Nanobody mutations at the surface of a very short patch repair endonuclease

The surface covered by the nanobody consisted of two helices and the loops that follow them, with hydrophobic side chains lying among charged ones. It belonged to the target, the very short patch repair endonuclease of a Chloroflexota bacterium. All structures and binding outcomes here were computer predictions, not measurements.

Target sequence: MSSVKSRDTTPELSVRSAIHRMGFRYSLHDRGLAGTPDIVLNRLRKVIFVNGCFWHQHTDCAAADRPKSNREFWDNKLDENIHRDQRNLEILLSDGWDALTVWECEIGNKDKLATKLLGFIDARQELD

Starting nanobody: EVQLVESGGGLVQAGGSLRLSCVASGIDIEDYLIAWYRQPPGNERDWVATIFLEVTLYADSVKGRFTVSRDNAKNTLYLQMNSLEPEDTATYYCWDGFNEIWGQGTLVTVSS

Predicted structure:
């Protein structure tokens, strides 16, 4: 009987698994960095945020469609998240960090995820 | 114990082709990032190509001429090199990014 493959049950676990298999070393939840990035590649000064599409308002994504009822509440709440995300990104960039956002809707296609991660993390830099 | 063994190098005339092999043991190359590097005589190692899952990346200097492929049943990575130029002369290595292990290398010499 083939065993059931261990599957990442959250988007963060999927991204961590890919980075691990690529051979990159990382730390989690660095409290000294704006926005407390989910994954920190310290040697490369790069961070990765793994964002839910609804809560962080992924552009042109159906999963980010806003509720039609109680619009003032939801617009205020979600716009606050967008502005906070932008401020955190600006702080990270000003401190010399490079940042990538991976959206949870992007996790299902492992090859596309790998392409995005490899494009963000220059493989040549890892050798140094 | 993880090992990578390159083979297939040799002397070839410009415009010719070679196919290099990297046989892995102790790791399933299907699951991990594996790469080709080359070290021209008297120079540092240069990245050539990377494969992870179905994703391949190539250095600009080899795009369109070199192709990476994998035979998972043989646990072997290949580098097909076409339209070879004298500047491609180097020792070619495969590299396992997960264990940070290099192969012994295989020499490719391209003559005019």
């Amino acid at each position: 009987m083939s065993s059931v493959k261990s599957r990442d049950t959250t988007p963060e676990l999927s991204v961590r698994s890919a980075i691990h298999r690529m051979g990159f070393r990382y730390s989690l939840h660095d409290r000294g960095l704006a926005g407390t990035p989910d994954i920190v590649l310290n040697r490369l000064r790069k961070v990765i945020f793994v964002n839910g599409c609804f809560w962080h308002q992924h552009t042109d994504c159906a999963a980010a469609d806003r509720p039609k009822s109680n619009r003032e509440f939801w617009d205020n709440k979600l716009d606050e998240n967008i502005h906070r995300d932008q401020r955190n990104l600006e702080i990270l960039l000003s401190d010399g960090w490079d940042a990538l956002t991976v959206w949870e809707c992007e996790i299902g296609n492992k090859d596309k995820l790998a392409t995005k991660l490899l494009g963000f993390i220059d493989a040549r830099q890892e050798l140094d | 114990e993880v090992q990578l063994v390159e083979s297939g190098g040799g002397l070839v005339q410009a415009g010719g082709s070679l196919r290099l092999s990297c046989v892995a043991s102790g790791i399933d190359i299907e699951d991990y990032l594996i790469a080709w590097y080359r070290q021209p005589p008297g120079n540092e190692r240069d990245w050539v190509a990377t494969i992870f899952l179905e994703v391949t990346l190539y250095a600009d200097s080899v795009k369109g001429r070199f192709t990476v492929s994998r035979d998972n049943a043989k646990n072997t990575l290949y580098l097909q090199m076409n339209s070879l130029e004298p500047e491609d002369t180097a020792t070619y290595y495969c590299w396992d990014g997960f264990n940070e292990i290099w192969g012994q290398g295989t020499l490719v010499t391209v003559s005019s």

Numbering runs sequentially along each chain and follows no antibody scheme. In the starting model, the binder's CDR1 lay against target Arg21 and Met22, and CDR2 reached from there to the target helix spanning Lys110 to Leu118. CDR3 met target His20, Arg25 and Glu126, while framework aromatics covered target Arg124 and Leu127. Each design was made by mutating the best binder so far, called the parent sequence, and was compared with it.

1. Leu53Asp/Val55Ile/Phe98Arg. In CDR2, Leu53 had rested on target Lys110, and Val55 on target Asp111, Ala114, Thr115 and Leu118. Phe98 in CDR3 had touched target His20. For predicted binding, the combination was very harmful, and it was dropped. The binder could no longer be placed reliably. Exchanging two hydrophobic contacts for charges may have been costly, but no single mutation could be blamed.

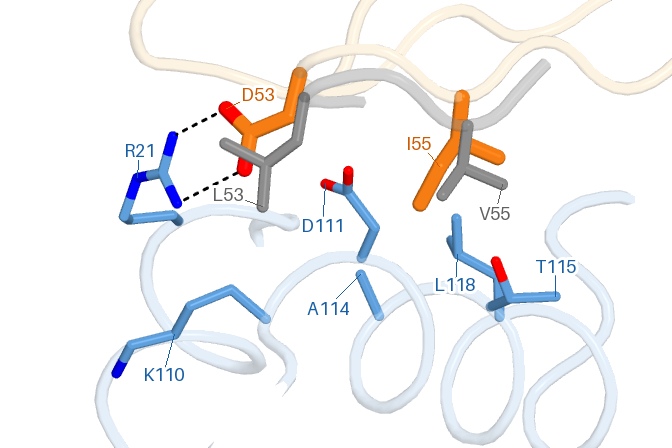
Val55Ile and Leu53Asp near target Lys110, Asp111 and Leu118, with old side chains gray, new ones orange and target residues blue. In every panel, a dashed line is a polar contact in that particular model; only those that persist from model to model count as bonds in the text.

2. Phe52Trp/Val55Ile/Gly97Leu. Phe52 in CDR2 had bridged the helices at target Arg21, Met22, Ala114 and Leu118, sharing the last two with Val55. Gly97 in CDR3 had grazed target Met22 and Gly23. Predicted binding went down sharply, and the parent sequence stayed. No dependable pose emerged. All three residues grew, so crowding was a plausible cause.

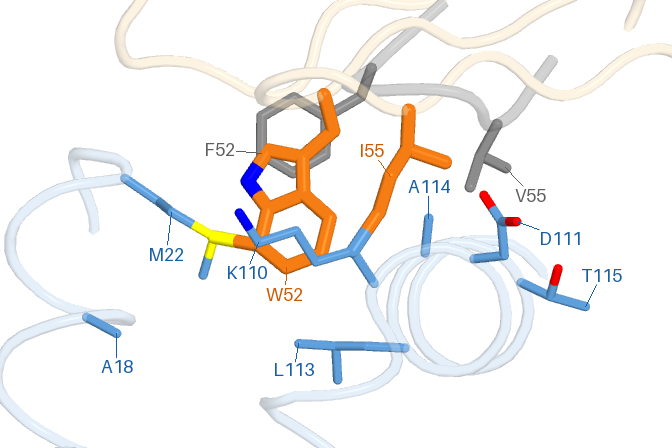
Phe52Trp and Val55Ile near target Ala18, Met22, Ala114 and Thr115.

3. Asp31Gln/Leu53Asn/Gly97Phe. Asp31 in CDR1 had only brushed target Arg21, Leu53 had leaned on target Lys110, and Gly97 had sat lightly against target Met22 and Gly23. According to the prediction, these mutations made the binder far worse at holding the target, and they were discarded. The binding geometry was too uncertain for contacts to explain the loss.

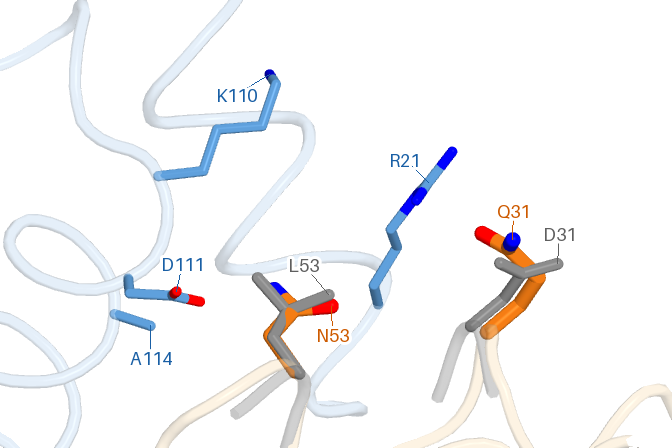
Leu53Asn and Asp31Gln, laid onto the parent's pose, near target Arg21 and Lys110.

4. Leu33Glu. Leu33 in CDR1 had lain against target Met22 and shared a backbone-to-backbone hydrogen bond with target Arg21. For modelled binding, the mutation was severely harmful, so leucine stayed. No trustworthy complex was found. A carboxylate is costly to strip of water, and the nonpolar methionine probably offered nothing in return.

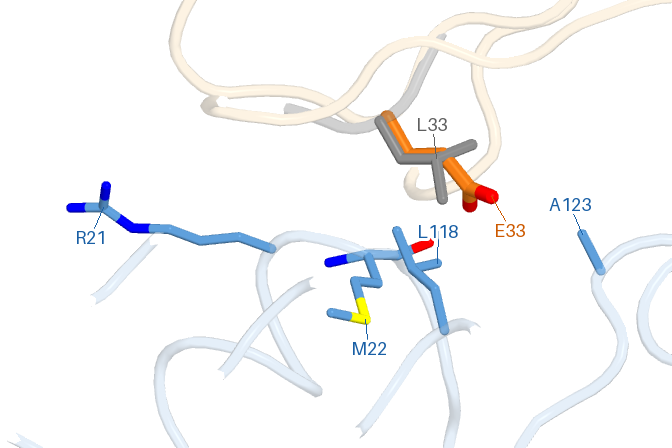
Leu33Glu, laid onto the parent's pose, near target Arg21, Met22, Leu118 and Ala123.

5. Glu100Lys. Glu100 in CDR3 had formed a salt bridge with target Arg25 while lying close to the like charge of target Glu126. Computed binding went up, and this design became the parent sequence. Lys100 donated a hydrogen bond to the backbone of target Gly23. That bond and relief from repulsion apparently outweighed the lost salt bridge.

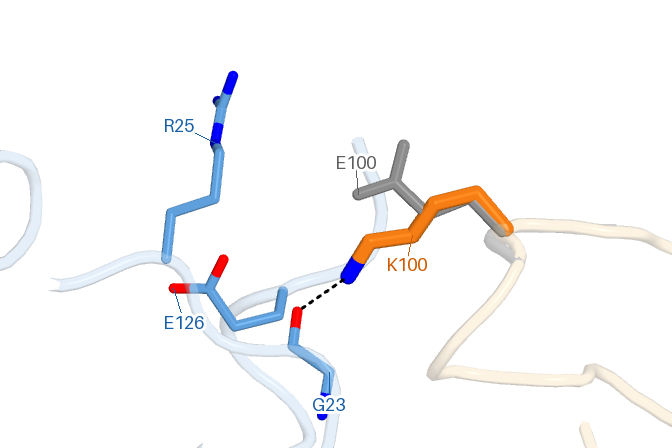
Glu100Lys near target Gly23, Arg25 and Glu126.

6. Lys100Asp. Lys100 had been hydrogen-bonded to the backbone of target Gly23. The prediction had the binder holding the target far less well, and lysine was retained. Asp100 found no lasting partner, and the pose shifted. Both acids had now fared worse than lysine, which suggested that negative charge was unwelcome near target Glu126.

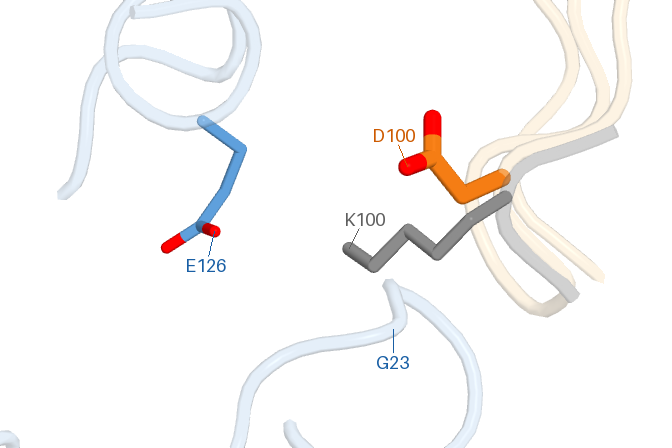
Lys100Asp near target Gly23 and Glu126.

7. Leu53Tyr. Leu53 had rested against target Lys110. For predicted binding, the mutation was beneficial, and it was carried forward. Tyr53 reached both Arg21 and Lys110 of the target. Binder Asp31 also gained a salt bridge with target Arg21, and binder Leu33 a contact with target Ala123. The ring likely gave the long basic side chains a broader face to lie on.

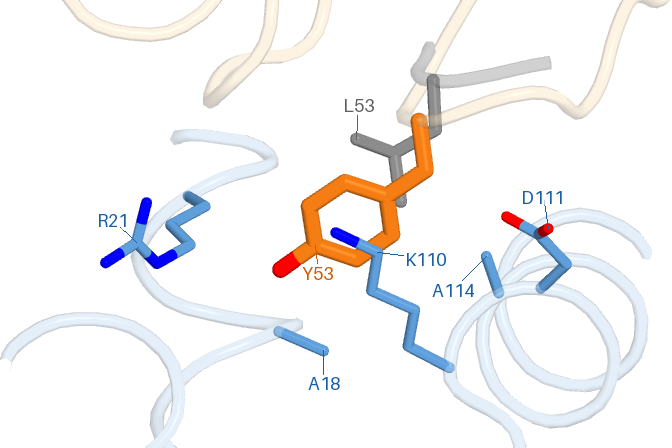
Leu53Tyr near target Ala18, Arg21, Lys110 and Ala114.

8. Tyr53Asn. Tyr53 had lain against target Arg21 and Lys110. Modelled binding went down, so tyrosine stayed. Asn53 made a hydrogen bond to target Arg21, but the ring's packing disappeared, along with the contacts that binder Asp31 and Leu33 had just gained. A small polar group seemed a poor substitute for a broad surface.

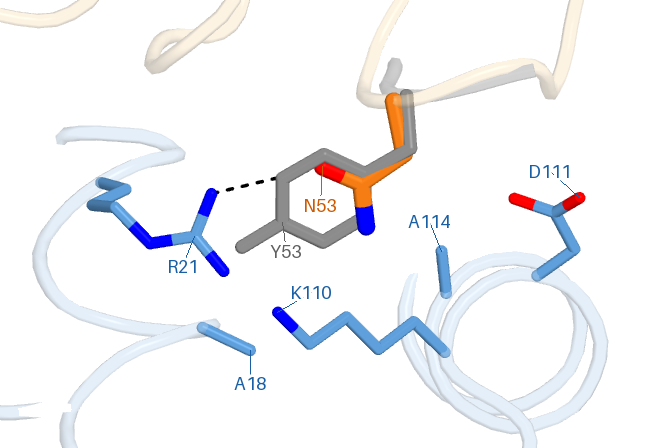
Tyr53Asn near target Arg21, Lys110 and Asp111.

9. Gly97Asn. Gly97 had made only glancing contact with target Met22 and Gly23. According to the prediction, the binder was no better or worse at holding the target, and the parent sequence stood. Asn97 formed a hydrogen bond to the backbone of target Met22. Losses elsewhere may have offset it: binder Asp31 gave up a backbone hydrogen bond to target Arg21, and binder Leu33 left target Ala123.

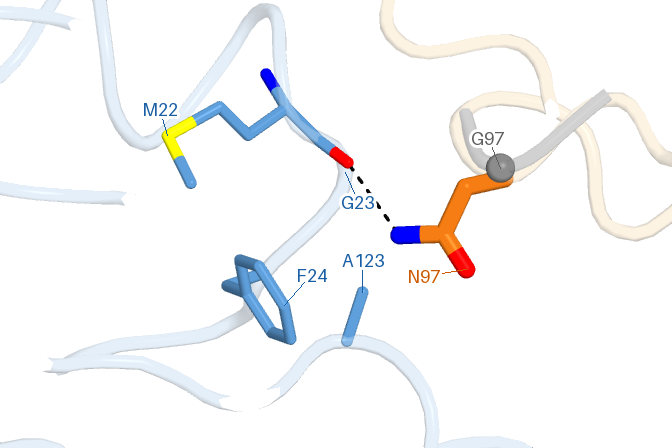
Gly97Asn near target Met22, Gly23, Phe24 and Ala123.

10. Tyr53Pro/Glu54Asp/Leu57Tyr. Within CDR2, Tyr53 had touched target Arg21 and Lys110, Glu54 had met target Asp111 through packing and a backbone hydrogen bond, and Leu57 had covered target Leu118. For computed binding, the set was very harmful, and it was dropped. The binder's placement became uncertain. Proline removed the aromatic ring and may have distorted the loop, though its effect was not isolated.

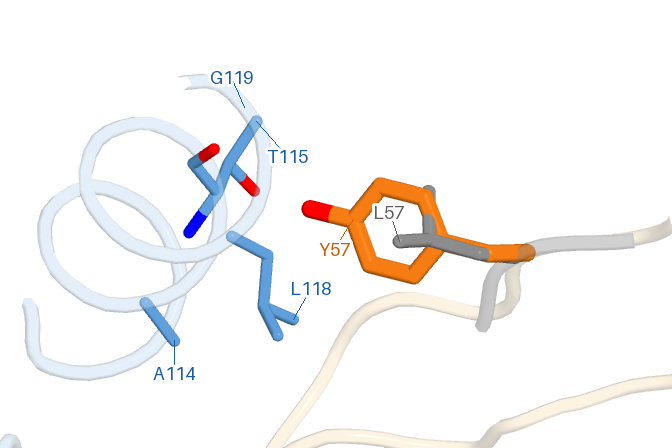
Leu57Tyr, laid onto the parent's pose, near target Ala114, Thr115, Leu118 and Gly119.

11. Ile34Leu/Gly97Asn/Phe98Glu. Ile34 in CDR1 had lacked any persistent target contact, Gly97 had skimmed target Met22 and Gly23, and Phe98 had rested on target His20. Predicted binding went up, and all three mutations entered the parent sequence. Leu34 stayed off the interface, Asn97 hydrogen-bonded to the backbone of target Met22, and Glu98 hydrogen-bonded to target His20 while touching it and Gly23. Binder Glu30 took over from Asp31 in making a backbone hydrogen bond to target Arg21, and Asp31 moved its salt bridge to target Lys110. Since Gly97Asn alone had been neutral, the gain presumably needed at least one of its companions.

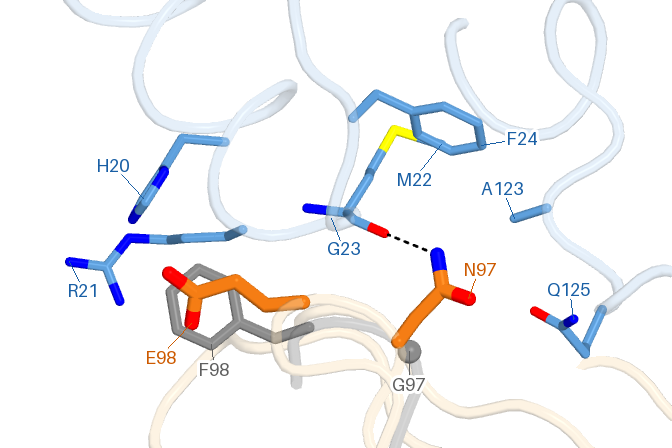
Phe98Glu and Gly97Asn near target His20, Arg21, Met22 and Gly23.

12. Tyr32Phe. Tyr32 in CDR1 had lain across target His20 and Arg21. In the prediction, the binder held the target about as well as before, and tyrosine was kept. Phe32 preserved both contacts, and binder Leu33 picked up target Ala123. The hydroxyl appeared to contribute little.

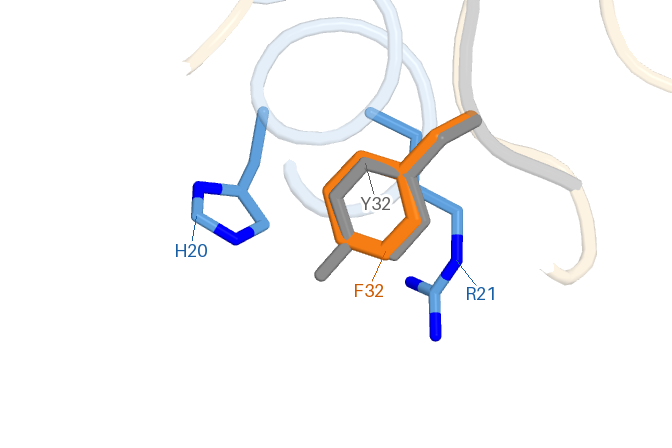
Tyr32Phe near target His20 and Arg21.

13. Asp31Gly. Asp31 had leaned on target Arg21 and formed a salt bridge with target Lys110. For modelled binding, the mutation was inconsequential, and it was not adopted. Gly31 scarcely reached target Arg21, and the salt bridge was gone. That ion pair was probably worth little, as is common where water competes for both charges.

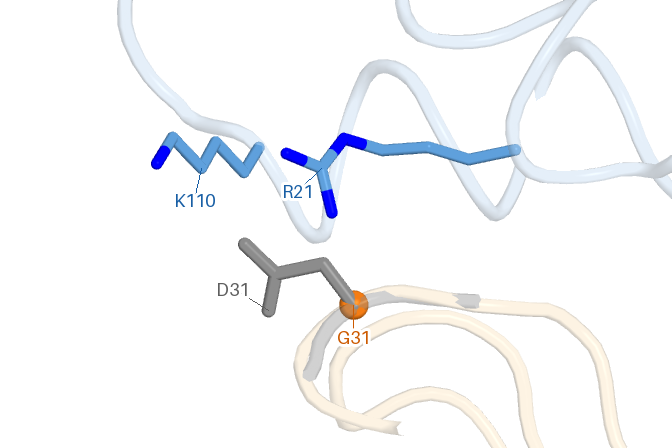
Asp31Gly near target Arg21 and Lys110.

14. Leu33Met. Leu33 had touched target Met22, with its backbone bonded to that of target Arg21. Computed binding went down, and leucine stayed. Met33 kept both interactions and added target Ala123, but binder Glu30 lost its hydrogen bond to target Arg21, and binder Tyr32 and Tyr53 left target His20 and Ala18, respectively. The longer side chain may have nudged its neighbours out of place.

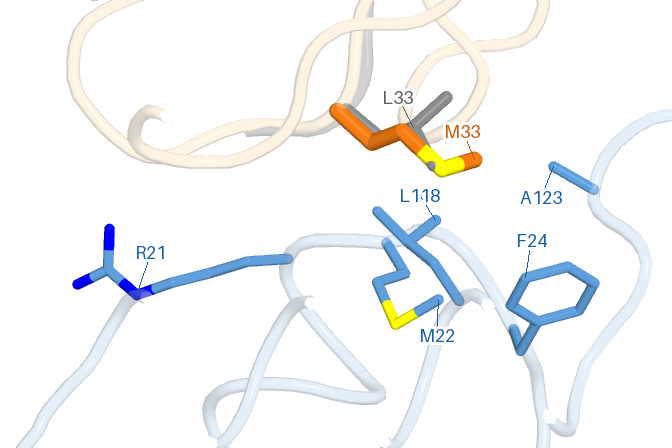
Leu33Met near target Arg21, Met22, Phe24 and Ala123.

15. Tyr32Leu. The Tyr32 ring had covered target His20 and Arg21. According to the prediction, the mutation made the binder worse at holding the target, and it was discarded. Leu32 touched only target Arg21. That arginine gained polar bonds with binder Asp28 and Glu98 but lost contact with binder Tyr53. As phenylalanine had been tolerated, a flat ring seemed to matter more than hydrophobicity alone.

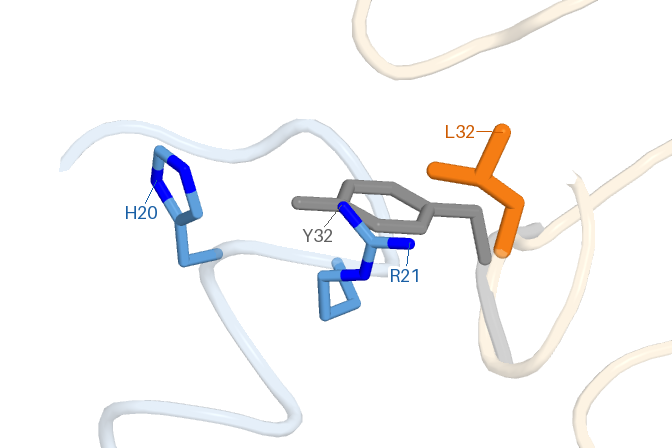
Tyr32Leu near target His20 and Arg21.

16. Tyr53Phe. In this parent sequence, Tyr53 had contacted target Ala18, Arg21, Lys110 and Ala114. For predicted binding, the mutation made little difference, so tyrosine remained. Phe53 kept only target Lys110 and Ala114. With leucine and asparagine both poorer than tyrosine, the aromatic ring looked like the useful feature.

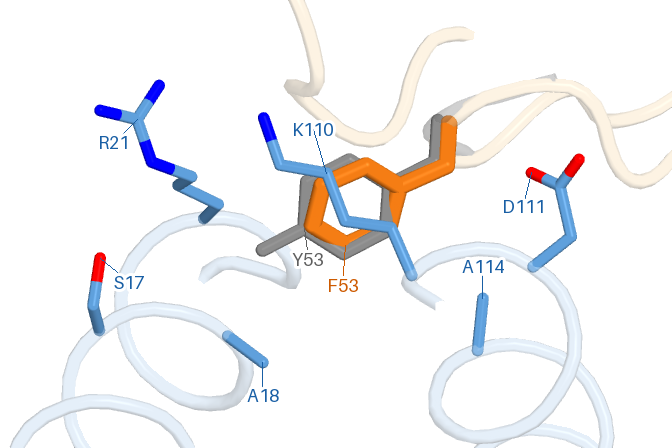
Tyr53Phe near target Ala18, Arg21, Lys110 and Ala114.

17. Val55Asn. Val55 had nestled against target Asp111, Ala114 and Leu118. Modelled binding went down steeply, and valine was retained. Asn55 still touched target Ala114 and Leu118, and it added hydrogen bonds to target Thr115 and the backbone of target Asp111. These probably failed to repay the cost of burying an amide against a largely nonpolar helix face.

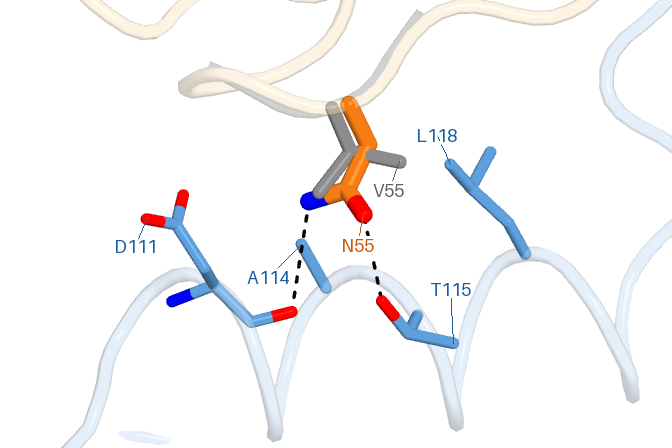
Val55Asn near target Asp111, Ala114, Thr115 and Leu118.

18. Asp31Trp. Asp31 had touched target Arg21 and paired with the charge of target Lys110. The binder was predicted to hold the target less well, and the mutation was dropped. Trp31 lay against both residues, but binder Glu30 and Tyr37 lost hydrogen bonds to the target, and binder Tyr32 left target His20. Because glycine had been tolerated, bulk was a likelier cause than the missing salt bridge.

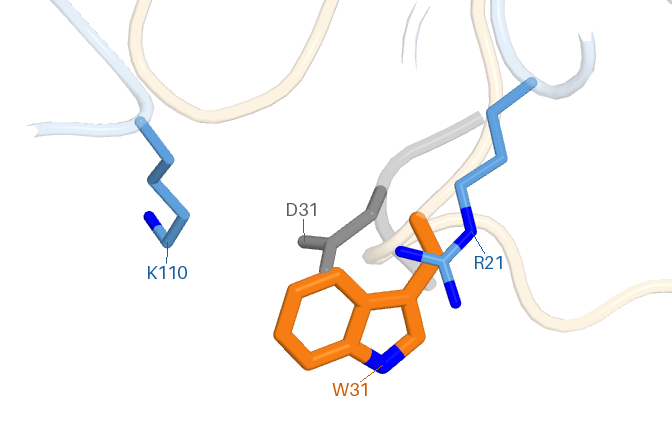
Asp31Trp near target Arg21 and Lys110.

19. Asn97Phe. Asn97 had been hydrogen-bonded to the backbone of target Met22. For computed binding, the mutation was harmful, and asparagine stayed. Phe97 rested on target Ala123 instead, while binder Tyr32, Tyr37 and Tyr53 lost interactions with target His20, Gln125 and Arg21, respectively. Glycine had matched asparagine without the hydrogen bond, so the ring's size was probably what unsettled the interface.

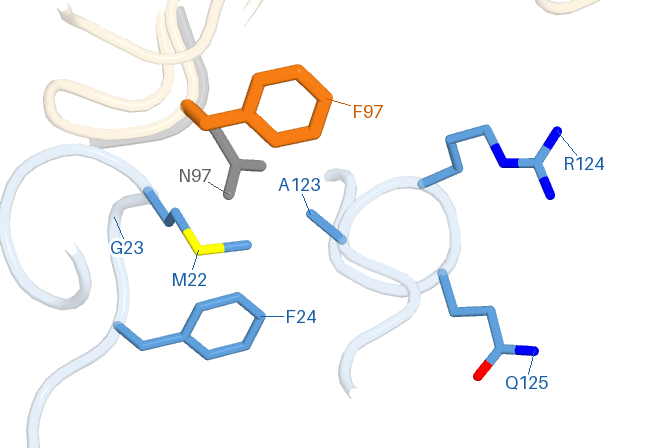
Asn97Phe near target Met22, Gly23, Ala123 and Gln125.

The best overall was design 11, which differed from the start by Ile34Leu/Leu53Tyr/Gly97Asn/Phe98Glu/Glu100Lys. It was predicted to bind far better than the starting nanobody, and its interface was modelled with confidence.

Final sequence: EVQLVESGGGLVQAGGSLRLSCVASGIDIEDYLLAWYRQPPGNERDWVATIFYEVTLYADSVKGRFTVSRDNAKNTLYLQMNSLEPEDTATYYCWDNENKIWGQGTLVTVSS

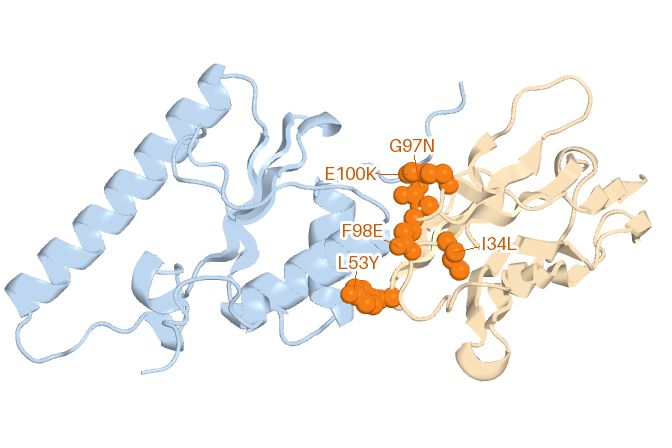
The whole final complex, with the target pale blue, the binder pale orange and the side chains that differ from the start as orange spheres.

The predictions favored a binder with a nonpolar centre laid over target Met22, Ala114 and Leu118, supplied by Leu33, Phe52, Val55 and Leu57. Leucine was preferred to methionine or glutamate at binder position 33, and valine to asparagine at 55. Positions 52 and 57 were never mutated alone, so their preferences remained less certain. Around target Arg21, which the backbone of binder Leu33 held, the predictions favored aromatic rings at binder positions 32 and 53, with either tyrosine or phenylalanine serving. Framework residues Tyr37, Arg45, Trp47 and Trp102 covered the target's C-terminal tail but went untested.

In CDR3, the predictions favored lysine over an acid at position 100, although it had no steady contact in the final model. The polar pair Asn97 and Glu98 was favored as part of a set with Leu34. The changes to avoid were large rings at binder positions 31 and 97, loss of the ring at 32 or 53, and charged or polar side chains in the nonpolar centre, even where they added hydrogen bonds.